The target is a head-tail adaptor protein from Achromobacter, or possibly one domain of it.

Target sequence: MLAYRLRHRVAIEELSTVRGSDGRVETWQALALDSDTVFDSVPAEVLTGPGREVIASGAPQESGVARVAIRWFPISDERLGRCRIVWNGRAYRIESVETDRTARQEWRFRAVADKGRGV

Starting binder sequence: NEEVEAALARLSGATLRRIYARFGSLEGVFRAHRRFMRLVARERLDGITMDSFINFLLFLVERSEARRARRQQ

Co-folded model of the target and the binder:
Amino acid sequence: MLAYRLRHRVAIEELSTVRGSDGRVETWQALALDSDTVFDSVPAEVLTGPGREVIASGAPQESGVARVAIRWFPISDERLGRCRIVWNGRAYRIESVETDRTARQEWRFRAVADKGRGV
Amino acid sequence: NEEVEAALARLSGATLRRIYARFGSLEGVFRAHRRFMRLVARERLDGITMDSFINFLLFLVERSEARRARRQQ
Repeated sequence: MLAYRLRHRVAIEELSTVRGSDGRVETWQALALDSDTVFDSVPAEVLTGPGREVIASGAPQESGVARVAIRWFPISDERLGRCRIVWNGRAYRIESVETDRTARQEWRFRAVADKGRGV
Repeated sequence: NEEVEAALARLSGATLRRIYARFGSLEGVFRAHRRFMRLVARERLDGITMDSFINFLLFLVERSEARRARRQQ
């Protein structure tokens, strides 16, 4: 049921501190719950612009907000809120994280495109 | 483990086959459930149900299938 909506792939990334020549350097790395649960390519629903079904929003795609849905998995909303979403080579900052309290079938995000130089 | 078996029994045969393809056996699903519960405890989550676990299983199955399809292209 949910799977037919998950037609895109996203990465979920978390800031990680690694040792560099000048001390600690922060880098974005794929979120991993453990060695077997890595979020480098996750099936997702992504809604980024005015389709006819969402034309009321009118948001431009390049500067727009992305609404992303993925299957639920066991992580706190605080930790997930510190991640970013990468889709089509573009980074999106997560502004909100929600799950369906009744069924907990999916995580839903509102994310805003990063203004930094992408790619 | 009896709740896990009952939850699996409610799934369609096609869905169950996909789960066993990923986890190998019922024992593999039991290990995934223990791992799930450890993650739940570590993340201090509440309100977790067997439906939550089944959704986690499907997340892992769908990810595995997507990775496999990508390798074959």

All structures and outcomes described here come from computational prediction, and none has been measured experimentally.

The first variant combines S52D and N55I in the binder's fourth helix and is computed to be about neutral. S52 lies against target W72, and aspartate keeps that contact while adding a salt bridge to target R104. Isoleucine, however, cannot make the hydrogen bond that N55 donates to the R104 backbone, and it only grazes the nearby surface. Gain and loss may cancel. The starting design remains the template, the best design so far, on which the next substitutions are made.

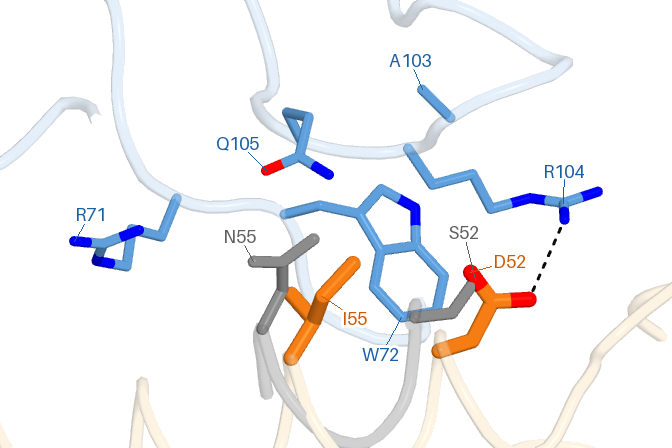
N55I and S52D beside target R71, W72, R104 and Q105, with old side chains in gray, new ones in orange and target residues in blue. In every panel, a dashed line is a polar contact in that particular model; the discussion ignores those that don't recur across predictions.

Pairing S52D with R63Y, also in helix 4, is predicted to strengthen binding greatly. D52 again forms its salt bridge with target R104. R63 hydrogen-bonds to the backbone of target D36 and V38; tyrosine keeps the V38 bond and also rests against target T37 and V42, as suits a ring tipped with a hydroxyl. Binder F56 and F59 gain contacts too, and the G47 backbone now bonds to R104. Neither substitution is tested alone, so they share the credit, and both enter the template.

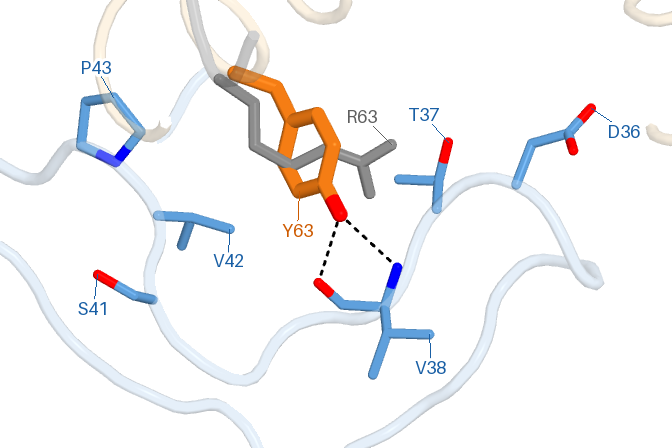
R63Y with target D36, T37, V38 and V42.

A variant carrying F36V, R42Q, L45E and R70L underperforms badly in silico and cannot be placed reliably on the target. In the template, F36 of helix 3 and L45 of the following loop cover the target's nonpolar P74 and its neighbors, R42 bonds to the backbone of target L33, and R70 is peripheral. Shrinking one hydrophobic side chain and charging another plausibly undermines this patch, but there are no new contacts to confirm it. The template is kept.

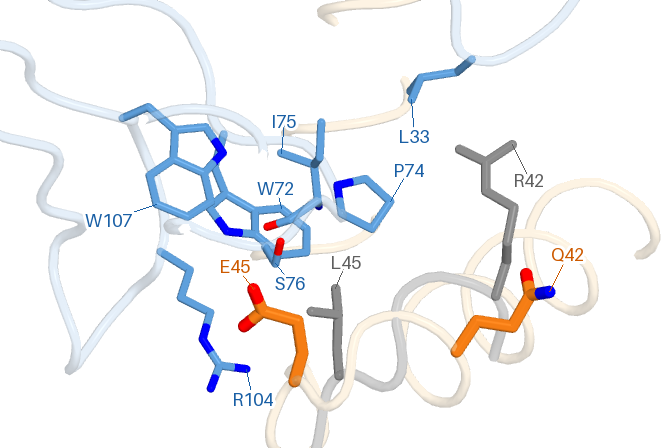
L45E and R42Q near target L33, W72, P74, I75 and S76.

F59I with E62A, both in helix 4, is computed to be highly unfavorable. The F59 ring spans target T37, F39, R71 and F73, whereas the smaller isoleucine reaches only R71. Alanine gives up the salt bridge between E62 and that same arginine, and binder F56 and L58 also lose contacts. The pair is rejected, probably because it strips both packing and charge pairing from one region.

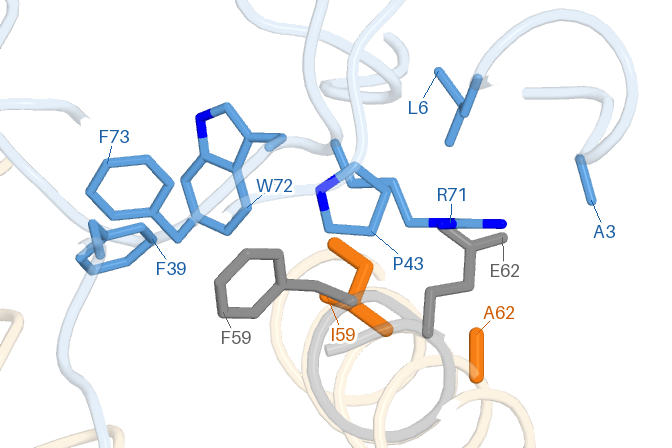
F59I and E62A with target F39, R71 and F73.

The substitutions G47Y and N55D underperform the template in silico and are set aside. Loop residue 47 bonds to target R104 through its backbone, so tyrosine preserves the bond but adds nothing. N55 donates hydrogen bonds to the backbone of target A103 and R104, which a charged aspartate cannot do, and D55 is left with only faint contacts. Binder F56 also slips away from target L33 and F73.

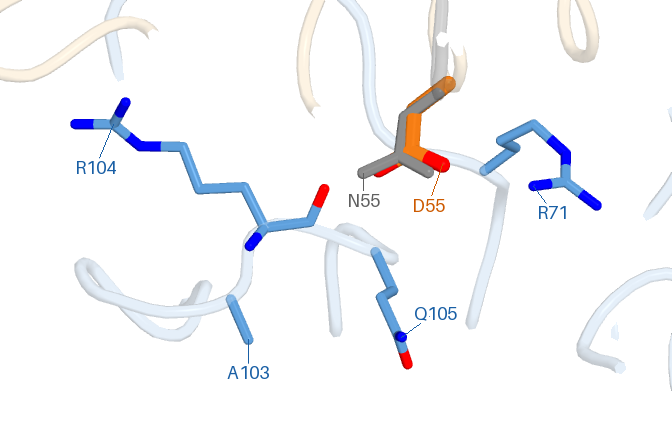
N55D beside target R71, A103, R104 and Q105.

Introducing F30Y and N55I is computed to be favorable. Position 30, in helix 3, has no lasting contact with the target as either residue. I55 trades the asparagine's hydrogen bonds for packing against target R71, W72, R104 and Q105, whose ring and methylene groups offer nonpolar surface. It sits more snugly than in the first variant, perhaps because the template now differs, although an indirect contribution from Y30 cannot be excluded. Both substitutions are carried forward.

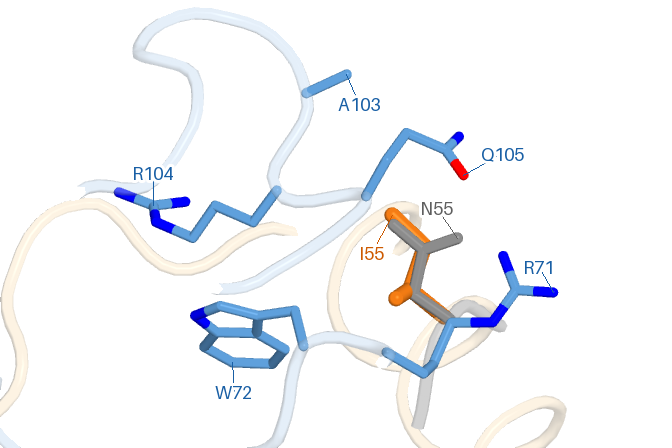
N55I among target R71, W72, R104 and Q105.

F59Y together with E62A is predicted to weaken binding severely, and no dependable binding mode emerges. Tyrosine would bring a hydroxyl into the site that F59 fills beside target F39 and F73, while alanine again removes the salt bridge to target R71. Since E62A is also present in the earlier F59I variant, the result does not show whether tyrosine alone would be tolerated. The template stands.

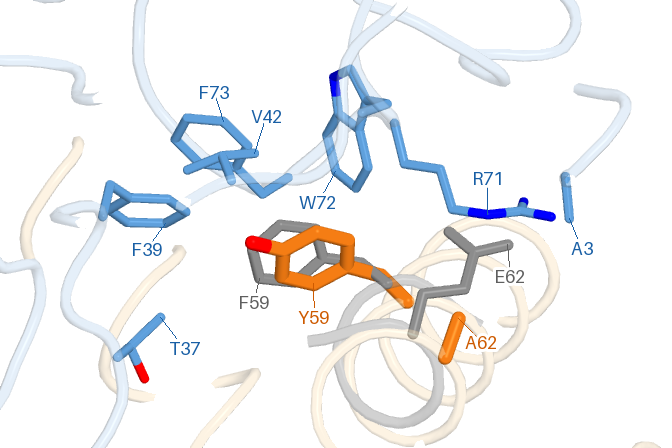
F59Y and E62A near target T37, F39, R71 and F73.

Remodeling helix 4 with D52Q, I55Q, E62F and Y63Q proves strongly unfavorable in the calculation. Q52 still touches target W72 and R104 but lacks the charge for a salt bridge. Q55 makes only glancing contacts, and F62 finds no steady partner to replace target R71. Q63 keeps the hydrogen bond to the target V38 backbone without the ring's contacts to T37 and V42. Interactions are lost at every substituted site, so no single one can be blamed, and all are discarded.

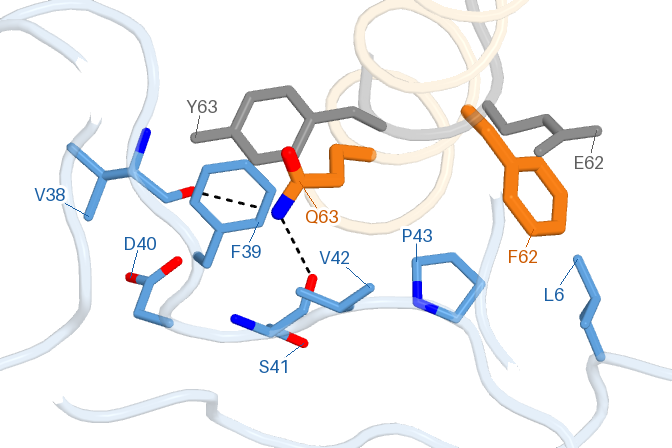
Y63Q and E62F beside target V38, F39, D40 and V42.

The variant with E62T and R67G falls far below the template in silico. Threonine touches target R71 but cannot pair with its charge, and glycine abolishes the salt bridge from R67 to target D40. Glycine also tends to destabilize helices, which may help explain why I55 and F56, earlier in helix 4, lose contacts. Neither substitution is retained.

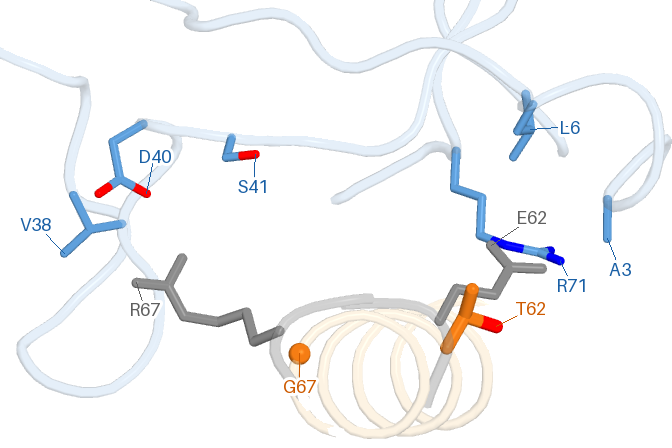
E62T and R67G with target D40 and R71.

A large predicted loss of binding accompanies L39T, I55R, F56L and Y63E. Binder L39 and F56 both bridge target L33 and P74, and their smaller replacements reach only P74. R55 exchanges broad packing for a hydrogen bond to the target A103 backbone. E63 leaves its former partners for a salt bridge with target R9 and contact with target P43. The new polar interactions apparently fail to repay the lost hydrophobic coverage, and the template is unchanged.

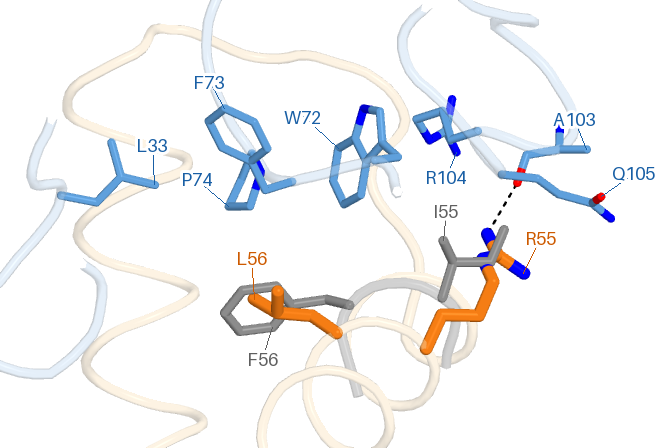
I55R and F56L near target L33, W72, F73, P74 and A103.

The combination of F36W, E43T, F56W and L58W underperforms by a wide margin in silico, leaving the binder's position uncertain. In the template, F36 and F56 meet around target P74, and L58 leans on target R71, so tryptophans here may overcrowd the interface. Threonine at binder position 43 also cannot form the glutamate's salt bridge to target R79. These explanations rest on the old contacts alone, and the variant is dropped.

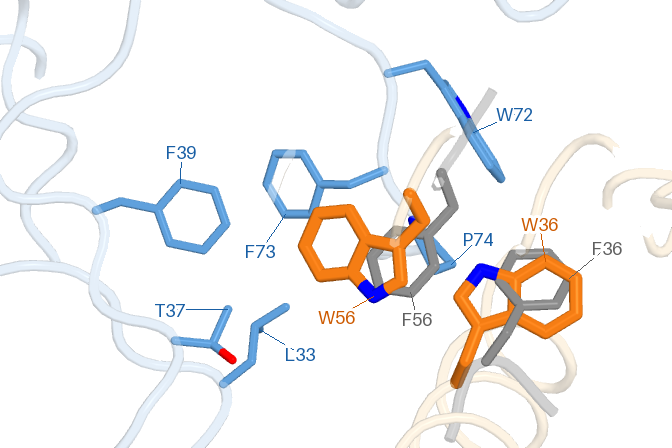
F56W and F36W with target L33, W72, F73 and P74.

R42W with I55F is computed to be very unfavorable. Tryptophan loses the hydrogen bond from binder R42 to the target L33 backbone and makes no stable contact in its place. Phenylalanine, though larger than isoleucine, touches only Q105 of the target, which suggests that shape matters at position 55 as well as hydrophobicity. Binder R35 also loses its hydrogen bond to target T37. The template is retained.

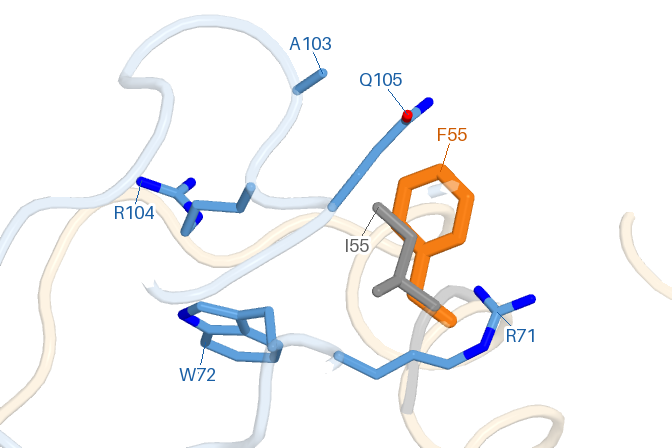
I55F beside target R71, W72, R104 and Q105.

Enlarging two binder residues through F36W and G47A is predicted to weaken binding considerably. W36 contacts target W72 and P74 just as phenylalanine does, while A47 loses the backbone hydrogen bond to target R104. Binder L45, D52 and I55 each give up a contact, hinting that the larger ring or the stiffer loop shifts the fit. The two effects cannot be separated, and neither substitution is kept.

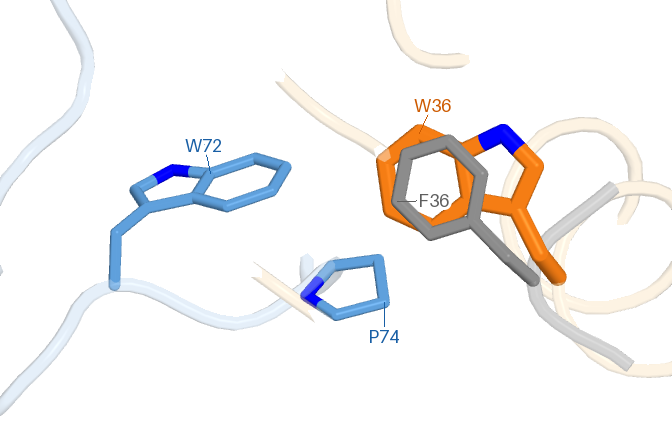
F36W against target W72 and P74.

F36E and F59I together are strongly unfavorable in silico, and the model settles on no convincing complex. Glutamate puts a charge where binder F36 covers target W72 and P74, and isoleucine removes the ring that lies against target F39 and F73. Losing an aromatic anchor from each contacting helix is a likely cause. The template keeps both phenylalanines.

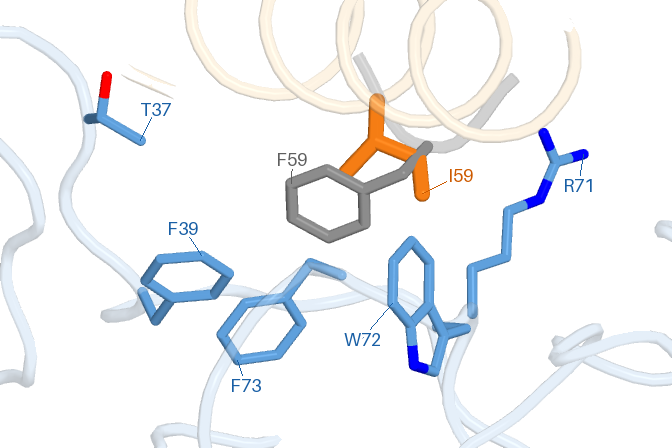
F59I with target T37, F39, R71 and F73.

The variant bearing R42Y and L60Q also underperforms heavily in silico and is not adopted. Tyrosine relieves the close approach of binder R42 to the like-charged target R79, but sacrifices the hydrogen bond to the target L33 backbone. Position 60 merely brushes target T37 before and after. These modest changes do not fully explain so large a decline; L60 may help support the binder's own fold.

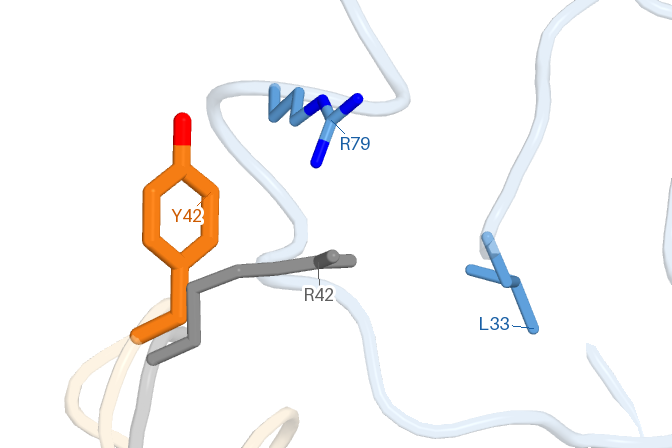
R42Y near target L33 and R79.

Substituting E43R and R70N is predicted to weaken binding. Binder E43, in helix 3, bonds to the backbone of target S76 and pairs with target R79. Arginine loses both interactions and faces R79 with a like charge. It keeps the contact with target I75 and takes over the L33 backbone bond from binder R42. N70, meanwhile, loses a hydrogen bond to target S41. Charge reversal is a plausible contributor, and the template stays as it is.

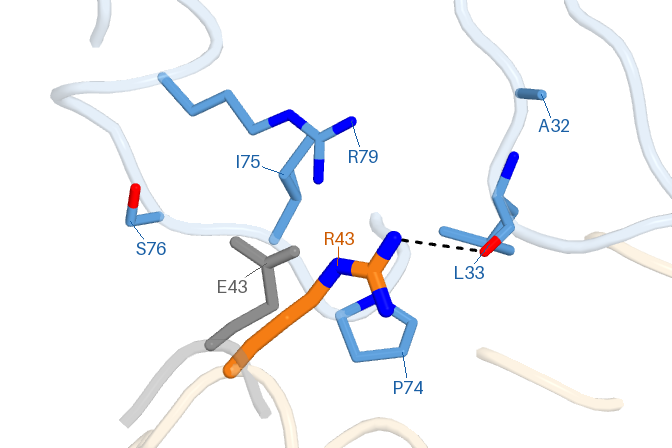
E43R with target L33, I75, S76 and R79.

A variant with V29I, M37R, D46E and I48A outperforms the template in silico. Binder positions 29 and 37, in helix 3, make no persistent target contact before or after. In the loop, the backbone hydrogen bond to target R104 passes from G47 to E46. Alanine gives up the contact of I48 with target W72, which binder L45 now picks up. The loop appears to settle differently, but the contacts do not single out a cause. The whole set joins the template.

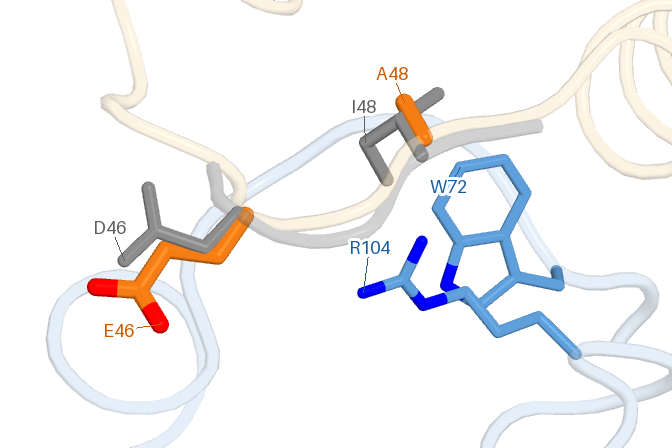
I48A and D46E beside target W72 and R104.

This template is the best design overall. It carries V29I, F30Y, M37R, D46E, I48A, S52D, N55I and R63Y, has a confidently modeled interface, and is predicted to bind much more strongly than the starting design.

Final binder sequence: NEEVEAALARLSGATLRRIYARFGSLEGIYRAHRRFRRLVARERLEGATMDDFIIFLLFLVEYSEARRARRQQ

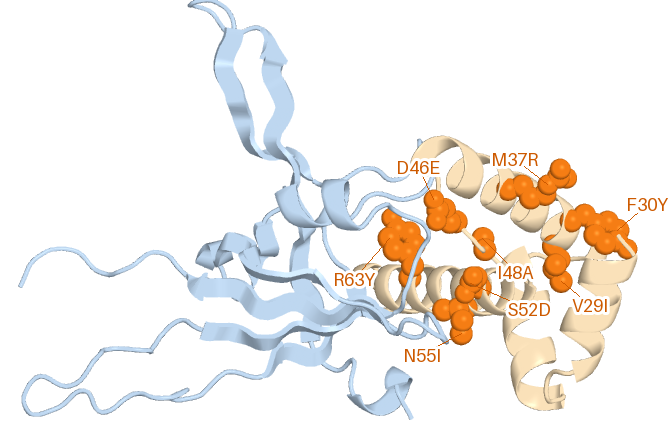
The final complex, with the target in pale blue, the binder in pale orange and side chains that differ from the start as orange spheres.

For this target, the predictions favor a close-fitting hydrophobic center. Binder F36, L39, L45 and F56 cover the surface formed by target L33, W72, F73 and P74, while F59 lies against target F39 and F73. Isoleucine at binder position 55 suits the surface beside target R71 and W72, and tyrosine at 63 combines packing with a hydrogen bond to the target backbone.

Around that center, the favored designs match the target's charges. Acidic binder residues at 43, 52 and 62 meet target R79, R104 and R71, respectively, and binder R35 and R67 meet target D34 and D40. Binder R42 bonds to the target L33 backbone, and the loop backbone at 46 or 47 bonds to target R104. Because the substitutions were made in groups, individual preferences remain inferences. Taken together, the predictions argue against shrinking, enlarging or charging the central hydrophobic side chains, removing or reversing the paired charges, and replacing R42 with an aromatic residue.